# Side-chain swaps in a minibinder against Spirochaeta thermophila ferredoxin

The target was ferredoxin from Spirochaeta thermophila.

Target sequence: MLLTCELDHVHLQQEVDPLMDLHSFLKSELRVTAVKGSCGSGYCGRCGVLIDDVFSLACMVPLFSVQQRRILTIVGFSSTPDYVDLEKGFHAEKVFPCGHCAPSRILLGHSLLVYAEHHQMDPRGIREHVAQFPCTCITPEEYTRGLVKALRFRQRRYGHY

Starting binder sequence: MRREFTPEEIELMEAFLERNERKIRRLYRENPSTLETLIEFAIEMFGNEAAAEVIEDFLERLR

All structures and effects on binding described here were computed, and experiments would be needed to confirm them.

## F16→L and R19→Y

The mutant carrying F16→L and R19→Y was predicted to bind far more weakly than the starting design, which remained the baseline. Binder F16 had rested against target L19, M60, V61 and P62, while binder R19 had touched target L19 and formed a salt bridge with D17. The mutant could not be placed reliably on the target. Loss of the aromatic ring, the charge or both may have been responsible.

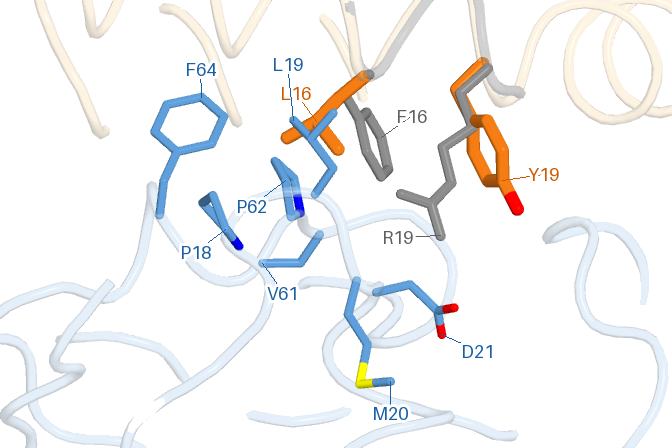
F16→L and R19→Y, laid onto the earlier design's pose near target L19, V61 and P62, with old side chains gray, new ones orange and target residues blue. The close-ups each come from a single predicted structure, whose polar contacts are dashed; the text goes by what most predictions agree on, which may be fewer bonds.

## L38→M

With L38→M, predicted binding was essentially unchanged, and the swap was not kept. Methionine in the binder's second helix preserved the leucine's contacts with target L57 and F133 and also reached S56. Elsewhere, binder F16 lost target V61 and binder F41 lost target F133. The site appeared to accept either hydrophobic side chain.

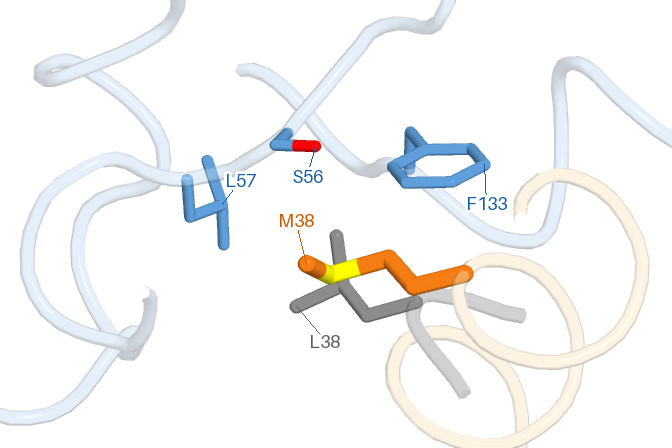
L38→M beside target S56, L57 and F133.

## M1→P, A15→E and N31→Y

Together, M1→P, A15→E and N31→Y were predicted to improve binding, and this mutant became the baseline. Binder M1 had lacked a stable partner, whereas the backbone of P1 hydrogen-bonded to target R69. In the loop between the binder's helices, Y31 lay against target Y43 and P134, which asparagine had only grazed. Binder E15 touched target L19 as alanine had, and the salt bridge from binder R19 to target D17 disappeared. The larger tyrosine surface and the terminal hydrogen bond were both plausible contributors, but neither was tested alone.

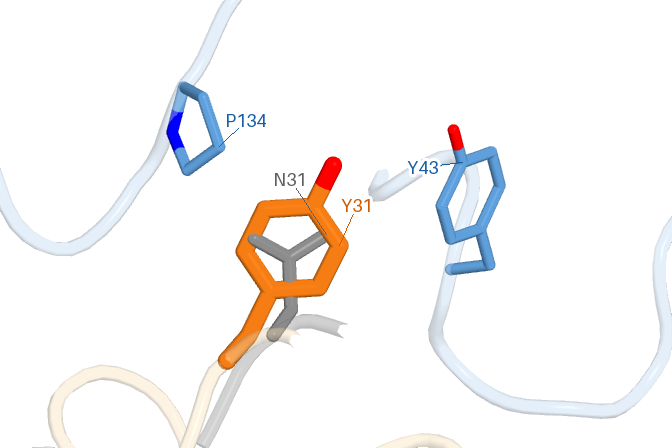
N31→Y beside target Y43 and P134.

## L12→V, S33→Q and E44→M

Predicted binding was sharply reduced by L12→V, S33→Q and E44→M, and the baseline stood. Binder L12 had nestled among target P18, L19 and F64, while binder S33 had hydrogen-bonded to target Q132 and binder E44 had leaned on target Y115. No dependable complex emerged for the mutant. Valine is shorter than leucine and less favorable in helices, although its effect could not be separated from the other swaps.

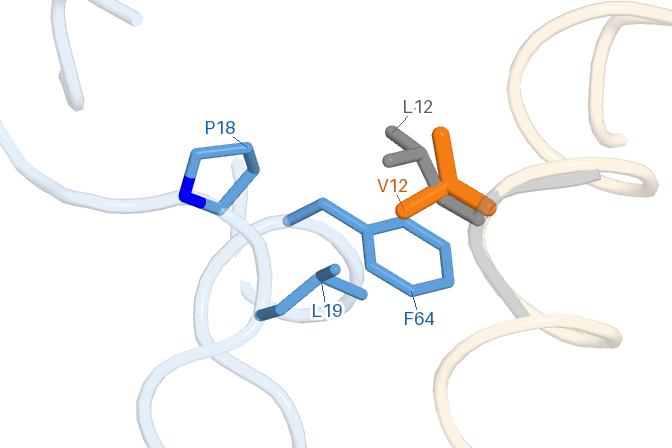
L12→V with target P18, L19 and F64.

## F5→N

The single swap F5→N was predicted to impair binding and was discarded. From the binder's N-terminal loop, F5 had contacted target F64 and S65, whereas asparagine found no lasting partner. The hydrogen bond from binder P1 to target R69 also vanished, as did contacts of binder F16 with target L19 and binder I24 with target M60. The ring probably helped seat this end of the binder by covering an aromatic patch that a small amide could not.

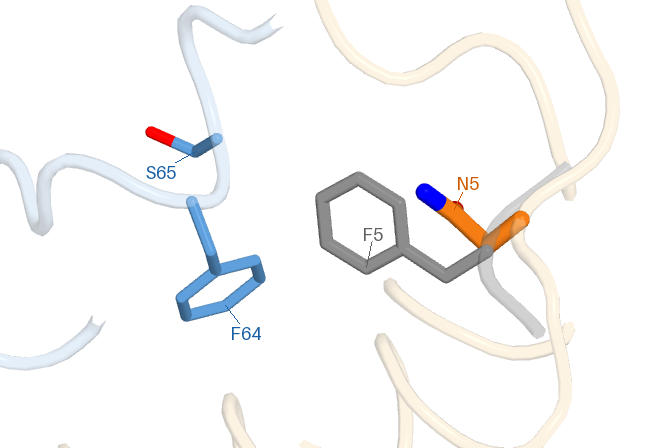
F5→N near target F64 and S65.

## L12→I and F16→N

The mutant with L12→I and F16→N scored far below the baseline and was set aside. These neighbors on the first helix had together covered target P18, L19, M60, P62 and F64, and after the swaps the binding mode was uncertain. Asparagine seemed a poor match for so nonpolar a surface, and isoleucine, which branches closer to the backbone than leucine, may also have disturbed the fit.

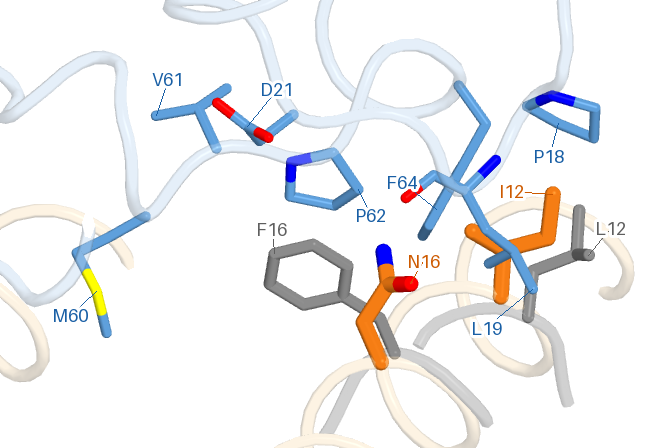
F16→N and L12→I, laid onto the earlier design's pose near target P18, L19, M60, P62 and F64.

## F5→T and K23→L

Combining F5→T with K23→L greatly reduced predicted binding, so neither was retained. Besides removing the ring that met target F64 and S65, the swaps removed the amine of binder K23, which had hydrogen-bonded to the backbone of target G40 and C59. A leucine side chain cannot make such bonds. Both losses may have mattered, but the modelled complex was too uncertain to show new contacts.

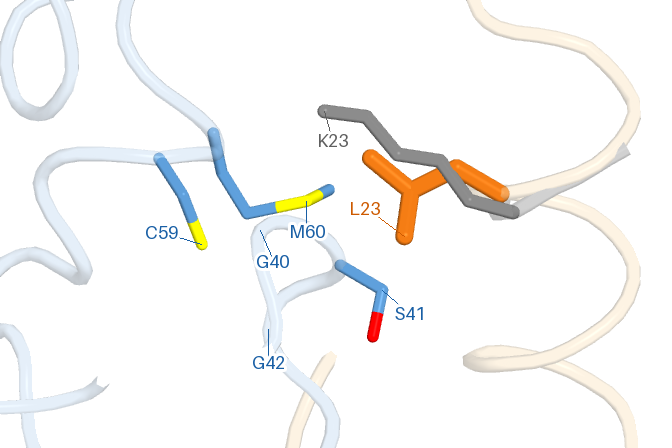
K23→L with target G40, S41, G42, C59 and M60.

## F41→M

The F41→M mutant was predicted to bind more tightly and became the baseline. Phenylalanine on the second helix had touched target V54, Y115 and F133, whereas methionine settled against S111, L112 and Y115 on a target helix. Binder E44 gained a hydrogen bond to target H119, although binder S33 and E40 lost theirs to target Q132 and Y115, respectively. A flexible, unbranched chain apparently fitted this surface better than a rigid ring.

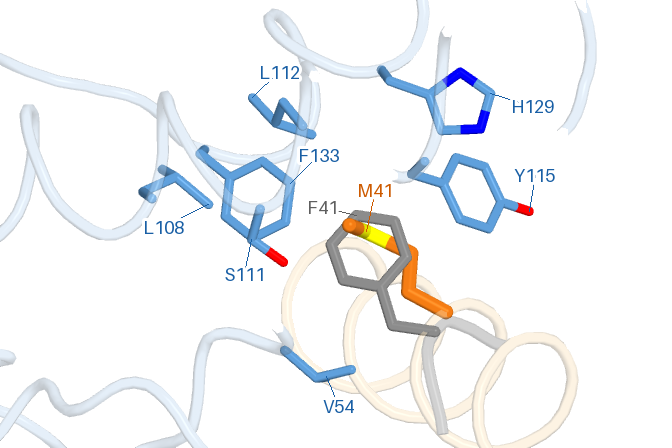
F41→M among target V54, S111, L112, Y115 and F133.

## F46→L

Predicted binding improved with F46→L, which was carried forward. Leucine kept the contacts with target V54 and R69 but gave up the one with D52. Elsewhere, binder K23 came against target M60 and binder E44 against target Y115. The smaller hydrophobic residue may have let both helices settle more comfortably.

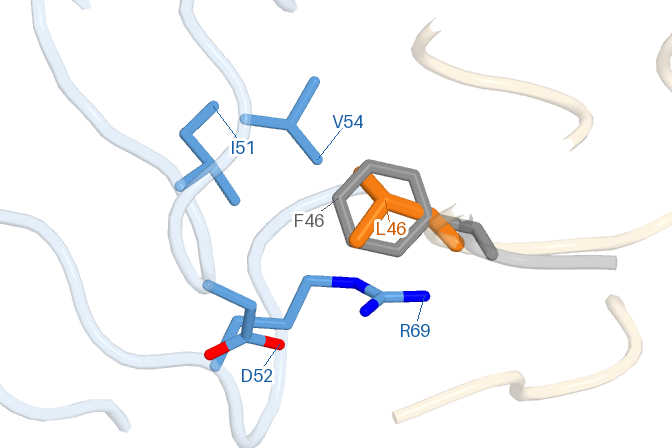
F46→L near target I51, D52, V54 and R69.

## E15→N, F16→K and T37→E

The swaps E15→N, F16→K and T37→E were predicted to impair binding severely and were dropped. Binder E15 had touched target L19, binder F16 had covered target L19, M60 and P62, and binder T37 had met target Q132 and F133. The mutant had no trustworthy placement. Burying a charge at position 16 or 37 would be expected to be costly, since charged groups must shed water to enter an interface.

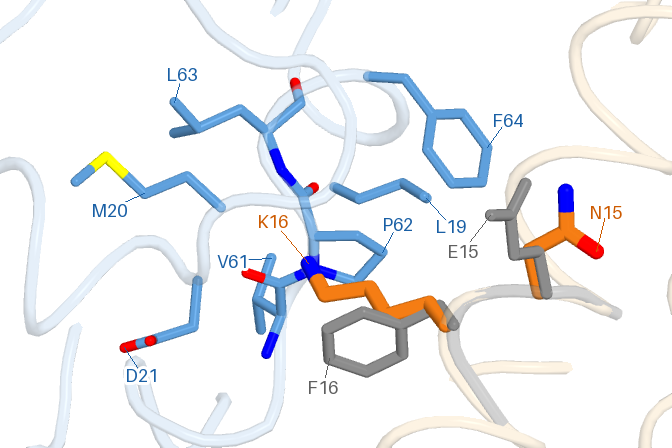
F16→K and E15→N, laid onto the earlier design's pose near target L19, D21 and P62.

## F16→L, M41→F and L46→N

With F16→L, M41→F and L46→N, the design scored far below the baseline, which was retained. No convincing complex was obtained. The swaps removed the ring over target M60 and P62, reversed the favorable methionine beside target L112 and Y115, and put an amide where leucine had met target V54 and R69. Every mutant lacking binder F16 had fared badly, which suggested a need for that ring, although other swaps always accompanied its loss.

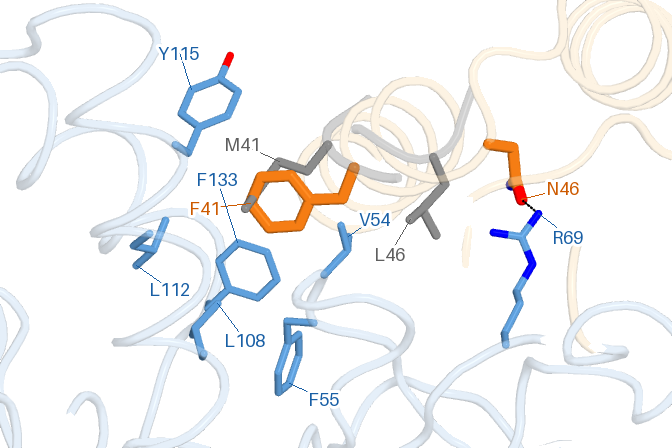
M41→F and L46→N with target V54, R69, L112, Y115 and F133.

## P1→Y, E30→F and L38→V

Much weaker binding was predicted for P1→Y, E30→F and L38→V, and none was adopted. Neither new aromatic residue engaged the target consistently, whereas binder P1 had met target D52 and R69 and binder E30 had touched target Y43. Valine at position 38 kept target L57 but lost F55 and F133, suggesting that it was too short to span that hydrophobic patch.

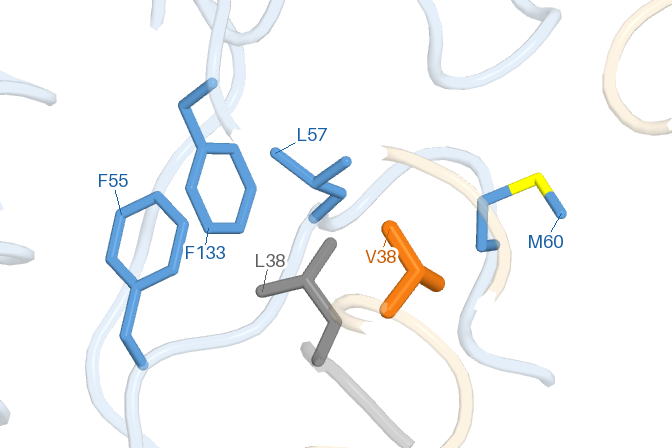
L38→V beside target F55, L57, M60 and F133.

## K23→N and E44→F

The pair K23→N and E44→F scored far below the baseline and was rejected. Asparagine still touched target S41 but lost the lysine's hydrogen bonds to the G40 and C59 backbone and its contact with M60. Phenylalanine lay against target Y115, H118 and H119, but without the glutamate's hydrogen bonds to Y115 and H119. The added nonpolar contact apparently could not make up for the polar interactions lost at the two sites.

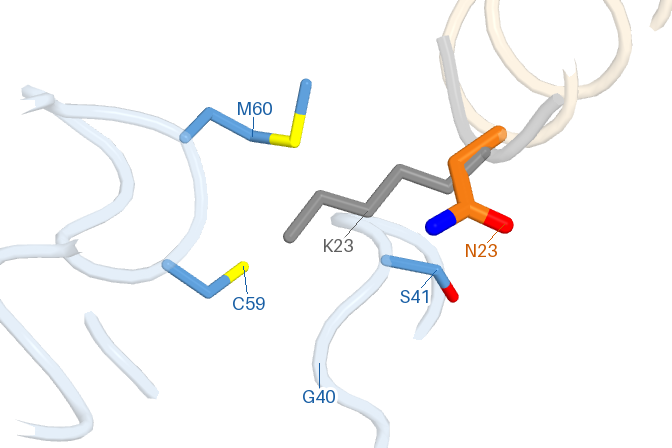
K23→N with target G40, S41, C59 and M60.

## F5→L and L12→F

Predicted binding fell steeply with F5→L and L12→F, leaving the baseline in place. Binder L5 only brushed target F64, where F5 had covered both F64 and S65. Binder F12 met the same target residues as leucine had: P18, L19 and F64. Farther away, binder P1 and K23 lost hydrogen bonds to target R69 and C59, while binder M45 gained contacts with target I51 and R69. Redistributing bulk around target F64 may therefore have shifted the whole binder.

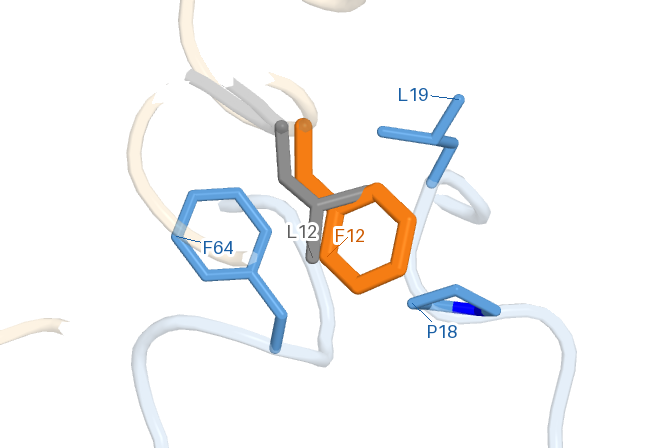
L12→F against target P18, L19 and F64.

## L38→M and M45→E

The mutant combining L38→M and M45→E was predicted to bind more tightly and became the baseline. Binder M38 kept the leucine's contacts with target F55, L57 and F133. Binder E45 still lay along target V54, Y115 and H118, and it added hydrogen bonds to H118 and H119. Because L38→M alone had been neutral, the pairing of a carboxylate with these histidines was the likelier source of the gain, although that earlier comparison used a different baseline.

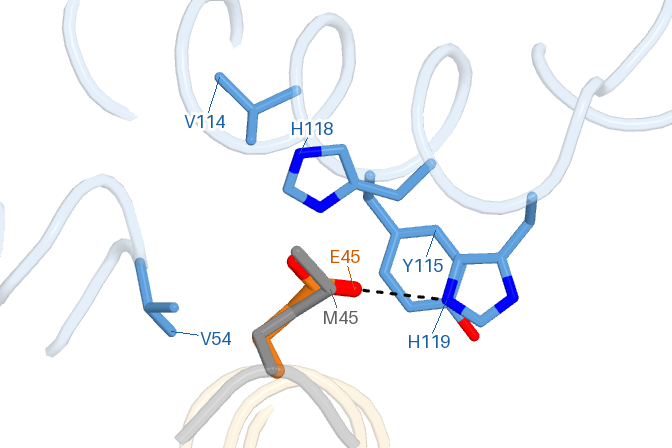
M45→E near target V54, Y115, H118 and H119.

## L27→F, L35→M and I43→A

With L27→F, L35→M and I43→A, the design scored above the baseline, and all three swaps were kept. Near the end of the first helix, L27 had touched target Y43 and M60, and phenylalanine extended this footprint to G42 and L57. Binder positions 35 and 43 had no persistent contact with the target before or after. The broader ring offered the most direct explanation, but effects of the other swaps on the binder's fold could not be excluded.

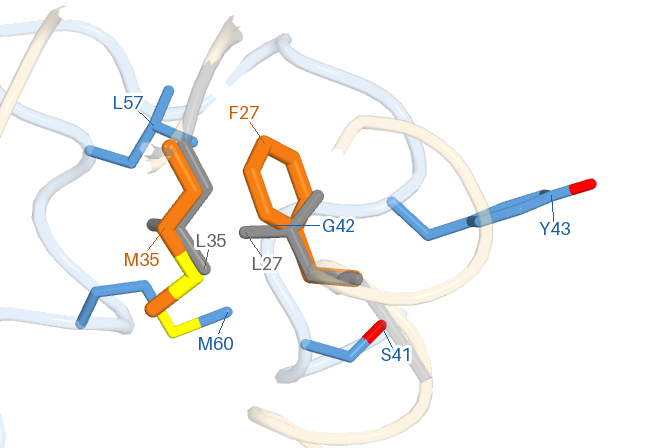
L27→F and L35→M, shown with target G42, Y43, L57 and M60.

## M13→L, E30→R and A42→T

Predicted binding was about the same after M13→L, E30→R and A42→T, so the baseline did not change. Binder L13 made less contact with target F64 than methionine had, while binder R30 reached target Y43, which glutamate had not steadily engaged in this baseline. Binder T42, like alanine, merely skimmed target V54. These changes were either unimportant or offset one another.

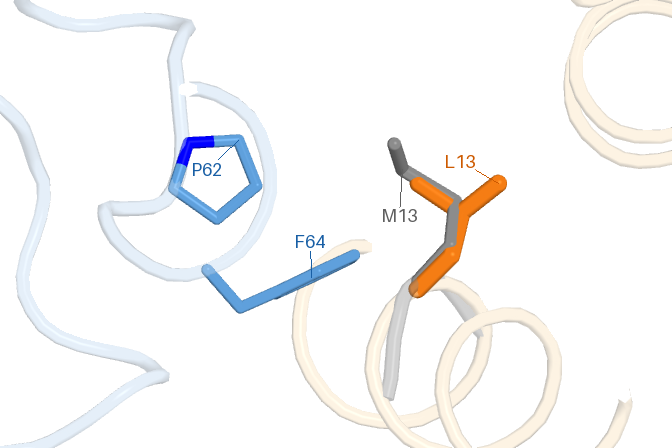
M13→L near target P62 and F64.

## M13→L

On its own, M13→L scored roughly level with the baseline and was not kept. Contact with target F64 again became marginal, which suggested that binder position 13 contributed little at that patch.

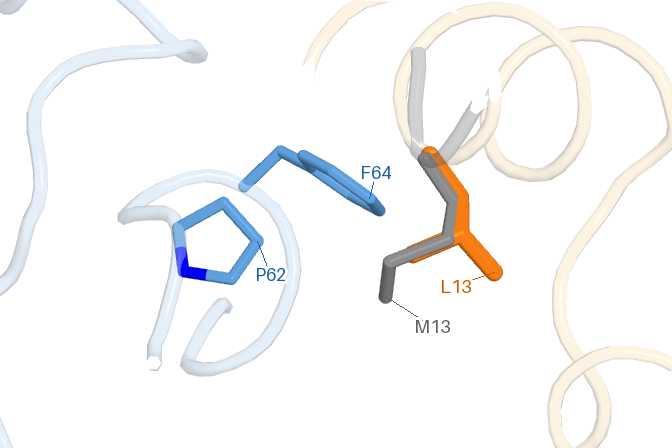
The single swap M13→L with target P62 and F64.

## What the predictions favored

The best design overall was the one obtained with L27→F, L35→M and I43→A, which also inherited M1→P, A15→E, N31→Y, L38→M, F41→M, M45→E and F46→L. It was predicted to bind far more tightly than the starting design, and its interface was modelled with confidence.

Final binder sequence: PRREFTPEEIELMEEFLERNERKIRRFYREYPSTMETMIEMAAEELGNEAAAEVIEDFLERLR

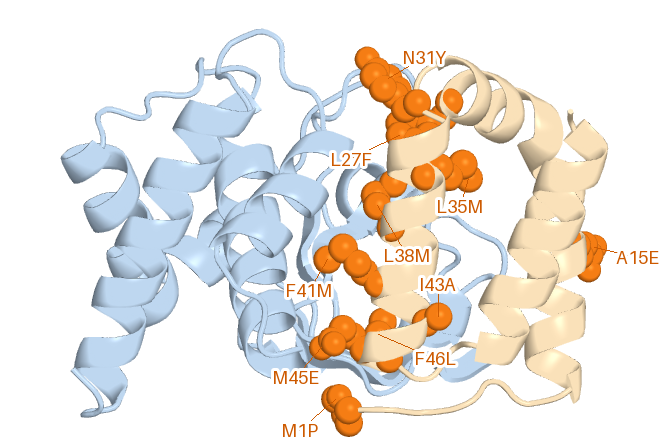
The whole final complex, with the target pale blue, the binder pale orange and the side chains that differ from the start as orange spheres.

Along the binder's N-terminal loop and first helix, the predictions favored F5, L12 and F16 as a hydrophobic cover for target L19, M60, P62 and F64, although only F5 was tested alone. They also favored a long hydrogen-bond donor, K23, reaching the backbone of target C59. Designs with aromatic residues at binder positions 27 and 31, near target Y43 and P134, and with proline at position 1, near target R69, scored well.

On the second helix, the predictions favored leucine or methionine at 38 against target F55, L57 and F133, methionine at 41 against target L112 and Y115, and leucine at 46 beside target V54. Glutamates at binder positions 44 and 45 appeared to suit the hydrogen-bonding groups of target Y115, H118 and H119.

Single swaps argued against a small polar residue at binder position 5 and against phenylalanine at 41 or 46. Combined swaps argued, less specifically, against replacing binder L12, F16, K23 or E44, or shortening the side chain at 38.